# Substitutions in a nanobody against an MmcQ/YjbR family protein

The target is an MmcQ/YjbR family DNA-binding protein from a Chloroflexota bacterium.

Target sequence: MPEFTHDPEMEPVLDNLMAGMPHVTKGKMFGYPGYKVNGKLAVGLFDVGLTAKVGAEKAQEVIGQPGVQAFEPMPGRVWKDWVHIVEDNLDDYAKHRALYEFAVQYVAENG

Starting nanobody, numbered sequentially along the chain: DVQLQASGGGSVQAGGSLRLSCVASQNISDFKFIGWYRQVPGSQRERVALITKRRIIIAGSVEGRFTISRDNAKNSIYLQMNNLKPEDSAVYYCRAVKNDVYWGQGTQVTVSS

Folding the sequences together gives this model.
Amino acid sequence: MPEFTHDPEMEPVLDNLMAGMPHVTKGKMFGYPGYKVNGKLAVGLFDVGLTAKVGAEKAQEVIGQPGVQAFEPMPGRVWKDWVHIVEDNLDDYAKHRALYEFAVQYVAENG
Amino acid sequence: DVQLQASGGGSVQAGGSLRLSCVASQNISDFKFIGWYRQVPGSQRERVALITKRRIIIAGSVEGRFTISRDNAKNSIYLQMNNLKPEDSAVYYCRAVKNDVYWGQGTQVTVSS
């Protein structure tokens, strides 16, 4: 896979957000930290923020809300099932808790 | 190790401008992330502006007023701060990520009304 990068400051943020989440295990995807359900990544680190697999319908619904963007890991290559979450302040990632919970549920049901 | 030296802080009146500089001890073209953070005493540091491999990110609170740039030949990044407001008063730190995370010492910006 092409270069995936992540900001190390986000790992404690992700760990804290997922600490109460049932049925997840911390792992890696392409060498980067993330949380998996049934061996499949649901929420992970990407670039300056987080990715979450929510499915194409939910992604289309929420993309454009503050802090929620299309996930385009490579130029011109949008991954339709995923969103990229980016916030200026680390405390604001908690605002998207419902989306992280949705992602865990989505991956549990579709994986 | 990467060392980062931030400078350019000072006191200005609201509406004024400042330009912060950060000089790295190593070649900055290989950094994954490099940019500016600020901290008011008693608060957590907040990201102000960042250059990544993919894009430039500017915090919403300073969008349209602050610009980040870099000069690879001088191993430097800059933060041009225009139309400064009292709420911009903080210690400004440069931060870089290569193998590890590196922070500069910080430079004080004080904006009086």
């Amino acid at each position: 896979m092409p270069e995936f990068t992540h900001d190390p400051e986000m790992e404690p943020v992700l760990d804290n957000l997922m600490a109460g989440m049932p049925h997840v295990t911390k792992g890696k995807m392409f060498g980067y930290p993330g949380y998996k359900v049934n061996g499949k990544l649901a929420v992970g680190l990407f670039d300056v923020g987080l990715t979450a697999k929510v499915g194409a319908e939910k992604a289309q619904e929420v993309i454009g809300q503050p802090g929620v963007q299309a996930f385009e890991p490579m130029p011109g290559r949008v991954w339709k099932d995923w969103v990229h979450i980016v916030e200026d302040n680390l405390d604001d990632y908690a605002k998207h808790r419902a989306l992280y919970e949705f992602a865990v549920q989505y991956v549990a049901e579709n994986g | 190790d990467v060392q980062l030296q931030a400078s350019g802080g000072g006191s200005v009146q609201a509406g004024g401008s400042l330009r912060l500089s950060c000089v790295a001890s190593q070649n900055i073209s290989d950094f994954k992330f490099i940019g500016w953070y600020r901290q008011v005493p008693g608060s957590q540091r907040e990201r102000v502006a960042l250059i990544t491999k993919r894009r430039i990110i500017i915090a919403g609170s300073v969008e349209g007023r602050f610009t980040i740039s870099r000069d690879n030949a001088k191993n430097s990044i800059y933060l041009q701060m225009n139309n400064l407001k009292p709420e911009d008063s903080a210690v400004y730190y440069c931060r870089a990520v290569k193998n590890d995370v590196y922070w500069g010492q910080g430079t004080q910006v004080t904006v009086s009304s």

Nothing here is measured: every structure and outcome is a computed prediction.

## Step 1: tyrosine in place of Phe33, serine in place of Arg95

Against the starting nanobody, which is the first template, tyrosine at 33 with serine at 95 is at a large disadvantage in predicted binding. In the template, Phe33 (CDR1) rests on target His6, Asp7, Asp47 and Val48, and Arg95 (CDR3) forms a salt bridge with target Asp7. The variant cannot be placed reliably. Losing the charge pair is a plausible cause, but the added hydroxyl could also matter.

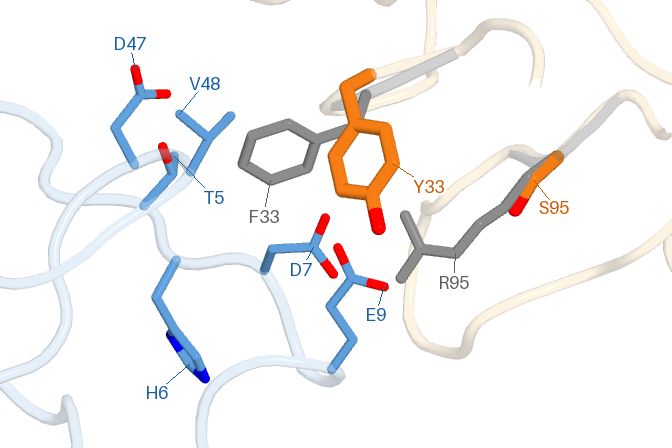
Tyr33 and Ser95 overlaid on the template's pose near target His6, Asp7 and Asp47, with old side chains gray, new ones orange and target residues blue. Throughout, dashed lines are the polar contacts of just the one model drawn; only those that persist from model to model count as bonds in the text.

## Step 2: isoleucine in place of Arg54, methionine in place of Arg55

Set against the template, this CDR2 variant is about equal in modelled binding. Ile54 still lies against target Phe46 and Asp47 but lacks arginine's hydrogen bonds to the Glu72 and Pro73 backbone. Met55 only grazes target Asp47, Gln69 and His84, giving up a salt bridge and hydrogen bonds, while binder Thr52 gains packing and a hydrogen bond with Asp47. Gains and losses may cancel. The template stays.

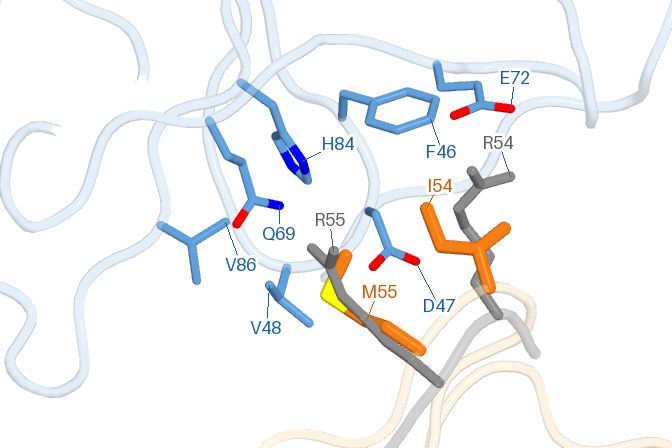
Ile54 and Met55 with target Phe46, Asp47, Gln69, Glu72 and His84.

## Step 3: valine in place of Ile57, isoleucine in place of Val101

Introducing these substitutions raises predicted binding. In CDR2, the smaller Val57 keeps the contact with target Val48. In CDR3, Ile101 covers target Pro8 as valine does and also reaches Glu9. Wider coverage of this helix may help, though neither substitution is tested alone. Both enter the template.

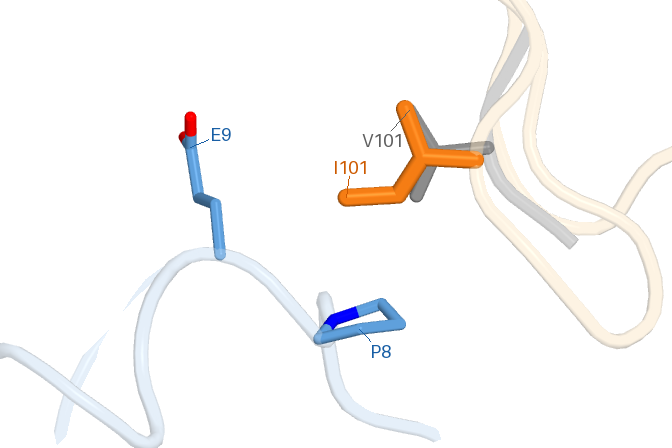
Isoleucine in place of Val101, with target Pro8 and Glu9.

## Step 4: serine in place of Phe33, leucine in place of Ile101

It would seem that this pair leaves predicted affinity far lower. The template's Phe33 spans target Thr5, His6, Asp7, Asp47 and Val48, and its Ile101 meets Pro8 and Glu9. No dependable pose emerges for the variant. Serine is probably too small to replace the ring, although leucine's different branching may contribute.

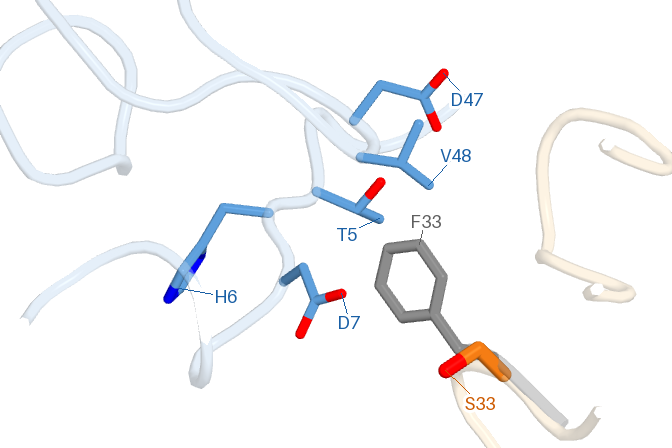
Serine in place of Phe33, with target Thr5, His6, Asp7, Asp47 and Val48.

## Step 5: methionine in place of Phe33

With methionine at 33, modelled binding is enhanced. Met33 lets go of target Thr5 but keeps His6, Asp7, Asp47 and Val48. Binder Arg47 now leans on target Val48, and binder Thr52 packs against target Asp47 and hydrogen bonds to it. A flexible nonpolar chain may fit between these target loops better than a rigid ring, letting its neighbors settle. Met33 is carried forward.

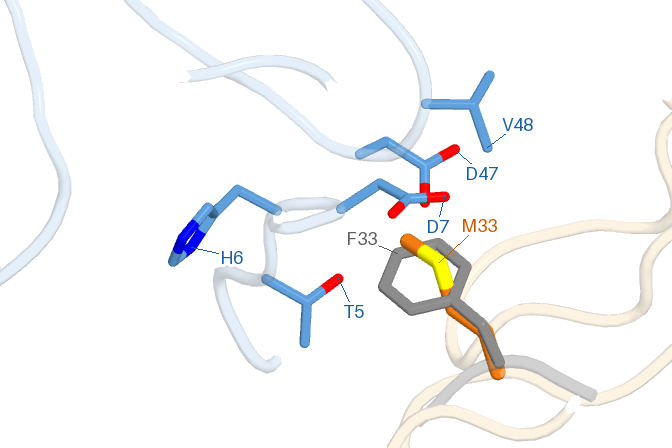
Methionine in place of Phe33, with target Thr5, His6, Asp7, Asp47 and Val48.

## Step 6: phenylalanine in place of Val97

Between the Phe97 variant and the template, predicted binding strongly favors the template. Either side chain at this CDR3 position sits on target Pro8, so the contacts do not explain the drop. The ring gains no new partner and may be too bulky.

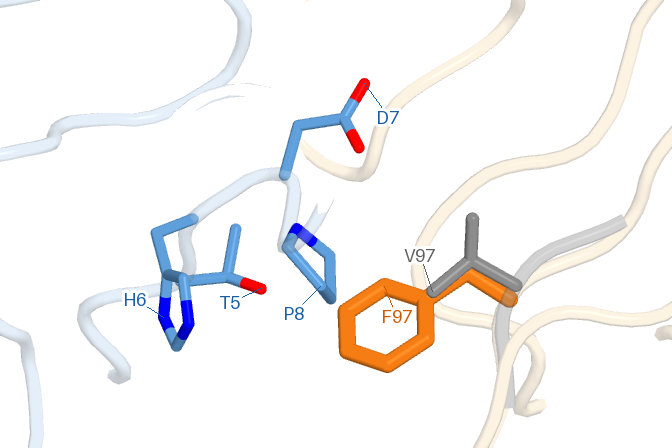
Phenylalanine in place of Val97, with target Thr5, His6, Asp7 and Pro8.

## Step 7: asparagine in place of Arg54, valine in place of Ile58

Compared with the template, this variant is inferior in computed binding. Arg54 lies along target Phe46, Asp47 and Pro73 and hydrogen bonds to the backbone of Glu3 and Pro73. The short, polar Asn54 retains only Asp47. CDR2 residue 58 merely brushes target Asp88 in both designs, so lost packing at 54 is the likelier, though unproven, cause.

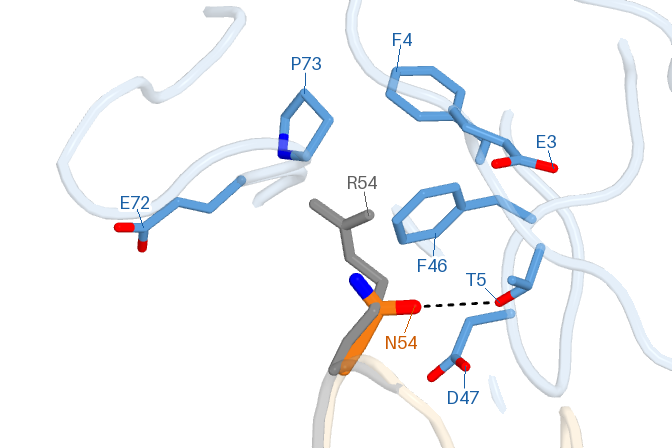
Asparagine in place of Arg54, with target Glu3, Phe46, Asp47 and Pro73.

## Step 8: histidine in place of Ile101

Introducing histidine at 101 sharply lowers predicted binding. The nanobody adopts a different pose: His101 leaves target Pro8 and Glu9 for Phe71 and Glu72, hydrogen bonding to the Glu72 backbone and to His84. The polar ring appears to be a poor replacement for an aliphatic chain on Pro8, and its new bonds do not compensate.

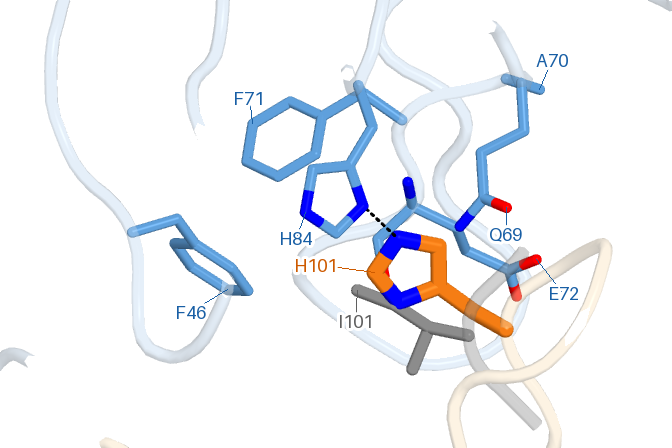
Histidine in place of Ile101 near target Phe71, Glu72 and His84, with the earlier binder overlaid on the new pose.

## Step 9: isoleucine in place of Arg54

Isoleucine at 54, this time alone, appears to leave predicted affinity higher. It keeps target Phe46 and Asp47 while giving up Glu3 and Pro73, and binder Met33 loses touch with target Val48. Compact nonpolar packing against Phe46 may be worth more than backbone hydrogen bonds from a long, mobile arginine. The tie in step 2 involved Met55 and an earlier template, either of which could have masked the gain. Ile54 joins the template.

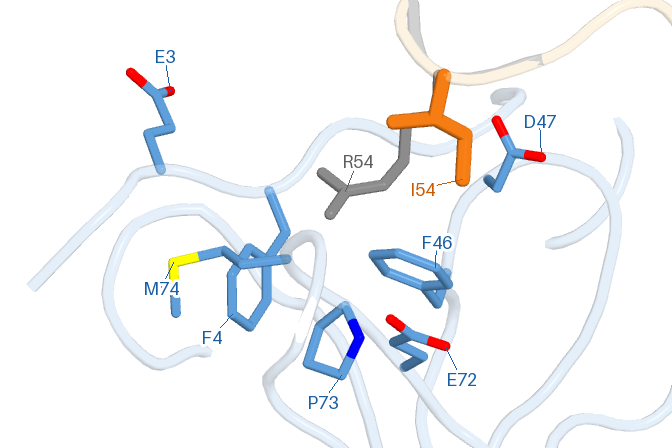
Isoleucine in place of Arg54, with target Glu3, Phe46, Asp47 and Pro73.

## Step 10: glutamate in place of Asp100

With glutamate at 100, modelled binding is essentially maintained. Neither acid at this CDR3 position makes lasting contact with the target, and the charge is unchanged. The template keeps Asp100.

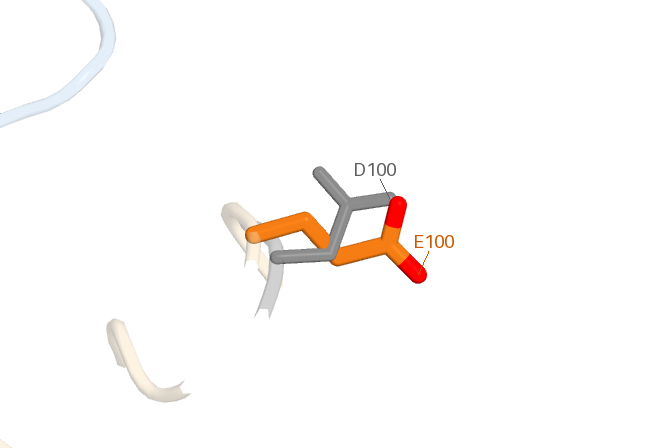
Glutamate in place of Asp100, with no target residue near enough to draw.

## Step 11: glutamate in place of Ile54

In predicted binding, the template has the advantage over the Glu54 variant. Glutamate still touches target Phe46 and Asp47, and binder Arg95 gains a salt bridge with target Glu9. The likely cost is chemical: a carboxylate replaces a nonpolar group beside an aromatic ring and another negative charge.

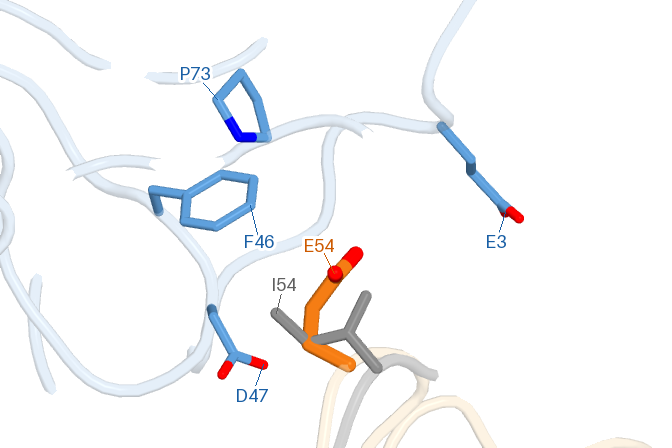
Glutamate in place of Ile54, with target Glu3, Phe46, Asp47 and Pro73.

## Step 12: isoleucine in place of Leu50

The Ile50 variant proves far inferior to the template in computed binding. Leu50, in CDR2, lightly touches target Asp7 and Val48, and isoleucine grazes only Val48. Binder Met33 regains target Val48, and binder Arg95 pairs with target Glu9. These contacts do not account for so large a loss; branching nearer the backbone may disturb the nanobody's own packing.

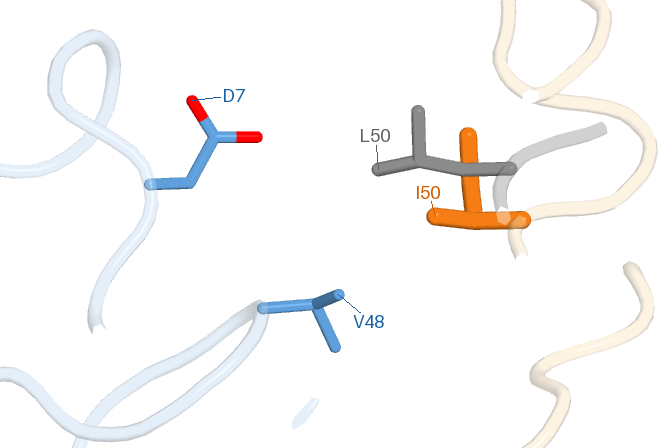
Isoleucine in place of Leu50, with target Asp7 and Val48.

## Step 13: isoleucine in place of Phe31, glycine in place of Arg55, glutamate in place of Asp100

Introducing these substitutions together raises predicted binding. Positions 31 (CDR1) and 100 stay clear of the target before and after. Gly55 gives up arginine's salt bridge with target Asp47 and hydrogen bond to Gln69, while binder Arg95 now pairs with target Glu9 as well as Asp7. That extra pairing also appears in steps 11 and 12, so it cannot by itself explain the gain. Glu100 alone made little difference, which hints at position 31 or 55 without separating them. All three enter the template.

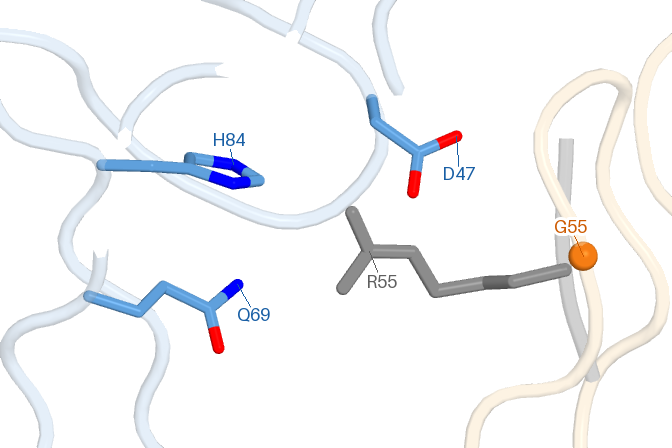
Glycine in place of Arg55, with target Asp47, Gln69 and His84.

## Step 14: lysine in place of Thr52

It would seem that lysine at 52 leaves predicted affinity much lower. This CDR2 residue still packs against target Asp47 and trades its hydrogen bond for a salt bridge. However, binder Lys32 loses target Thr5, and Met33 loses target His6 and Asp47. New contacts run from binder Arg47 and Ala59 to target Asp88, and from binder Gln44 to target Asp91. The longer chain may push CDR1 away, outweighing the favorable charge.

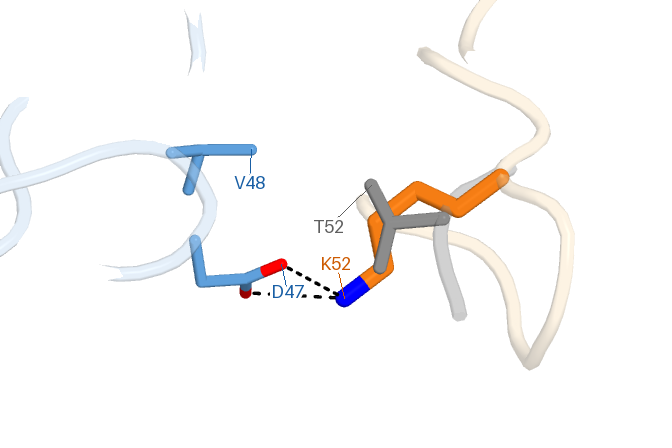
Lysine in place of Thr52, with target Asp47 and Val48.

## Step 15: aspartate in place of Arg95

With aspartate at 95, modelled binding is greatly reduced. The template's Arg95 bridges target Asp7 and Glu9, whereas the variant has no trustworthy pose. Reversing the charge removes that pairing and would probably repel both acids.

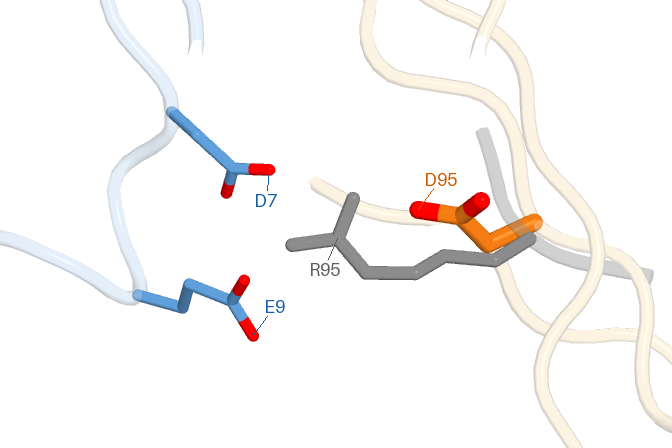
Aspartate in place of Arg95, overlaid on the template's pose beside target Asp7 and Glu9.

## Step 16: tyrosine in place of Arg95

Against the template, the Tyr95 variant falls far behind in predicted binding. Tyrosine packs against target Asp7 and hydrogen bonds to it, but cannot form salt bridges. The binder's framework contacts also rearrange: Tyr37 switches from target Glu9 to Asp7, and Arg47 leaves target Glu87 and Asp88 for Asp7 and the Val48 backbone. A neutral hydrogen bond is apparently no substitute for positive charge here.

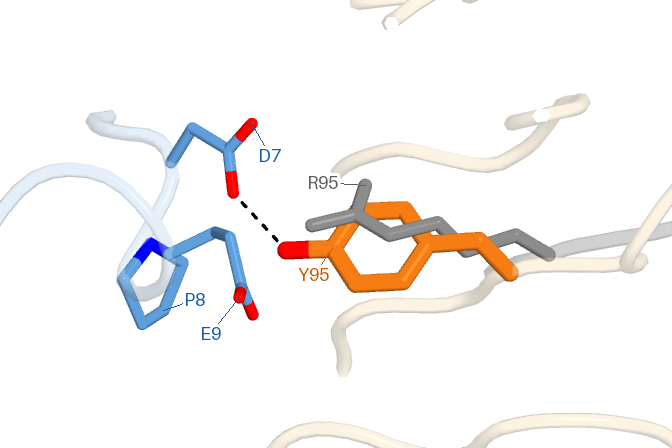
Tyrosine in place of Arg95, with target Asp7, Pro8 and Glu9.

## Step 17: tyrosine in place of Leu50

Set against the template, the Tyr50 variant is much weaker in computed binding. Like leucine, tyrosine only skims target Asp7 and Val48. Binder Met33 gains target Thr5, while binder Arg47 loses its salt bridge with target Asp88. The contacts explain little, but together with step 12 the result suggests that this position depends on leucine's particular shape.

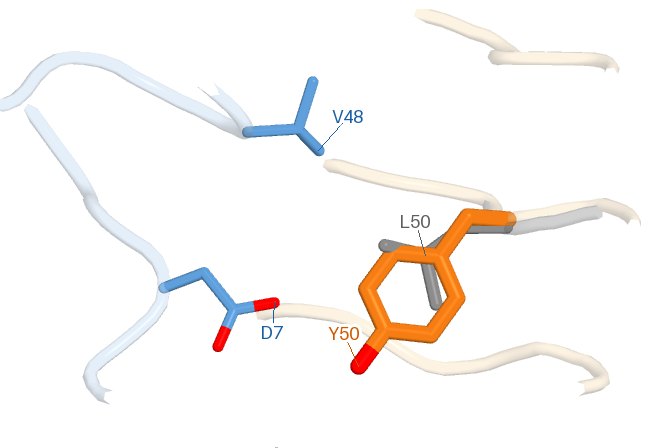
Tyrosine in place of Leu50, with target Asp7 and Val48.

## Step 18: leucine in place of Arg95, leucine in place of Val97

Introducing both leucines lowers predicted binding steeply, and the variant finds no convincing position on the target. Leu95 cannot supply arginine's salt bridges with target Asp7 and Glu9, and Leu97 enlarges the residue that rests on target Pro8. Each position has already proved sensitive alone, so either could be responsible.

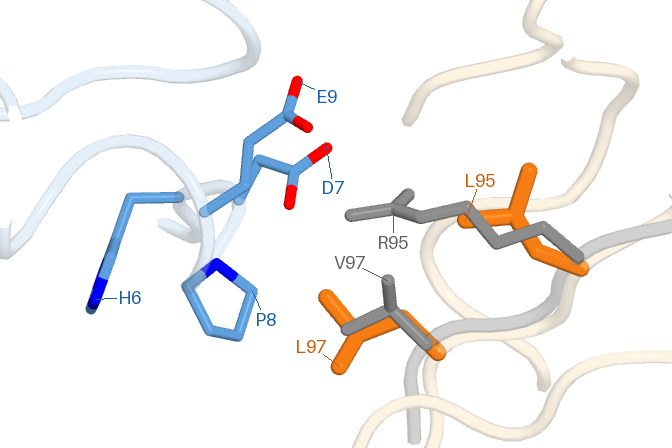
Leu95 and Leu97 overlaid on the template's pose near target His6, Asp7, Pro8 and Glu9.

## Step 19: isoleucine in place of Met33

Isoleucine at 33 appears to leave predicted affinity lower. It keeps target Asp7 and picks up Val48, but loses His6 and Asp47. Binder Arg47 leaves its salt bridge with target Asp88 for Asp7, Glu9 and the Val48 backbone. The shorter, branched chain may lack the reach that methionine and phenylalanine share.

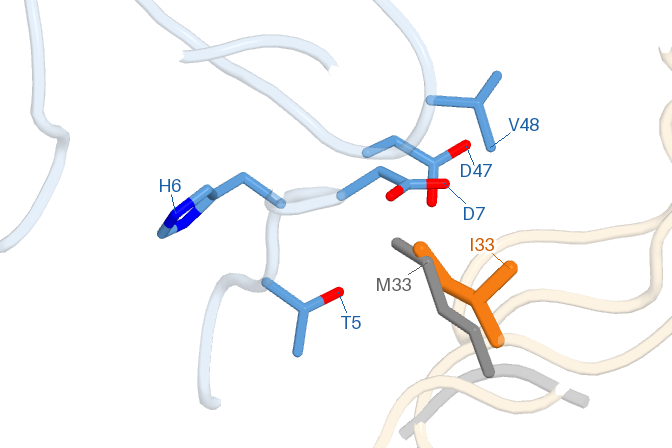
Isoleucine in place of Met33, with target His6, Asp7, Asp47 and Val48.

## The resulting nanobody

The best design overall is the template from step 13, which differs from the start by Ile31, Met33, Ile54, Gly55, Val57, Glu100 and Ile101. Its predicted binding is far better than the start's, and its interface is modelled with confidence.

Final sequence: DVQLQASGGGSVQAGGSLRLSCVASQNISDIKMIGWYRQVPGSQRERVALITKIGIVIAGSVEGRFTISRDNAKNSIYLQMNNLKPEDSAVYYCRAVKNEIYWGQGTQVTVSS

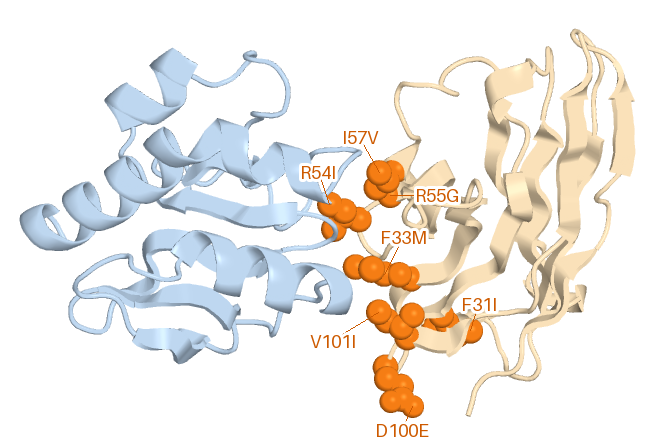
The final complex, with the target pale blue, the nanobody pale orange and the side chains that differ from the start as orange spheres.

## What this target wants from a binder

The predictions favor arginine at binder position 95, facing target Asp7 and Glu9; every variant lacking it fares much worse. Beside it, target Pro8 suits modest aliphatic side chains, with valine at 97 and isoleucine at 101.

Around target Phe46, Asp47 and Val48, the predictions favor nonpolar packing with a short hydrogen bond donor. Binder Met33 reaches from Asp47 across to His6 and Asp7, Ile54 lies against Phe46, Val57 meets Val48, and Thr52 bonds to Asp47. The salt bridge from binder position 55 appears dispensable, while Leu50 is best kept despite its faint contact.

The framework also contributes, though these positions are never varied: binder Tyr37 bonds to target Glu9, binder Arg47 engages Val48, Glu87 and Asp88, and the Gly60 backbone bonds to Asp88.

The predictions disfavor a bulky ring at binder position 97, histidine at 101, isoleucine or tyrosine at 50, isoleucine at 33 and an acid at 54. They also caution against offering every target acid a positive partner: Lys52 gains a salt bridge, yet the design fares far worse.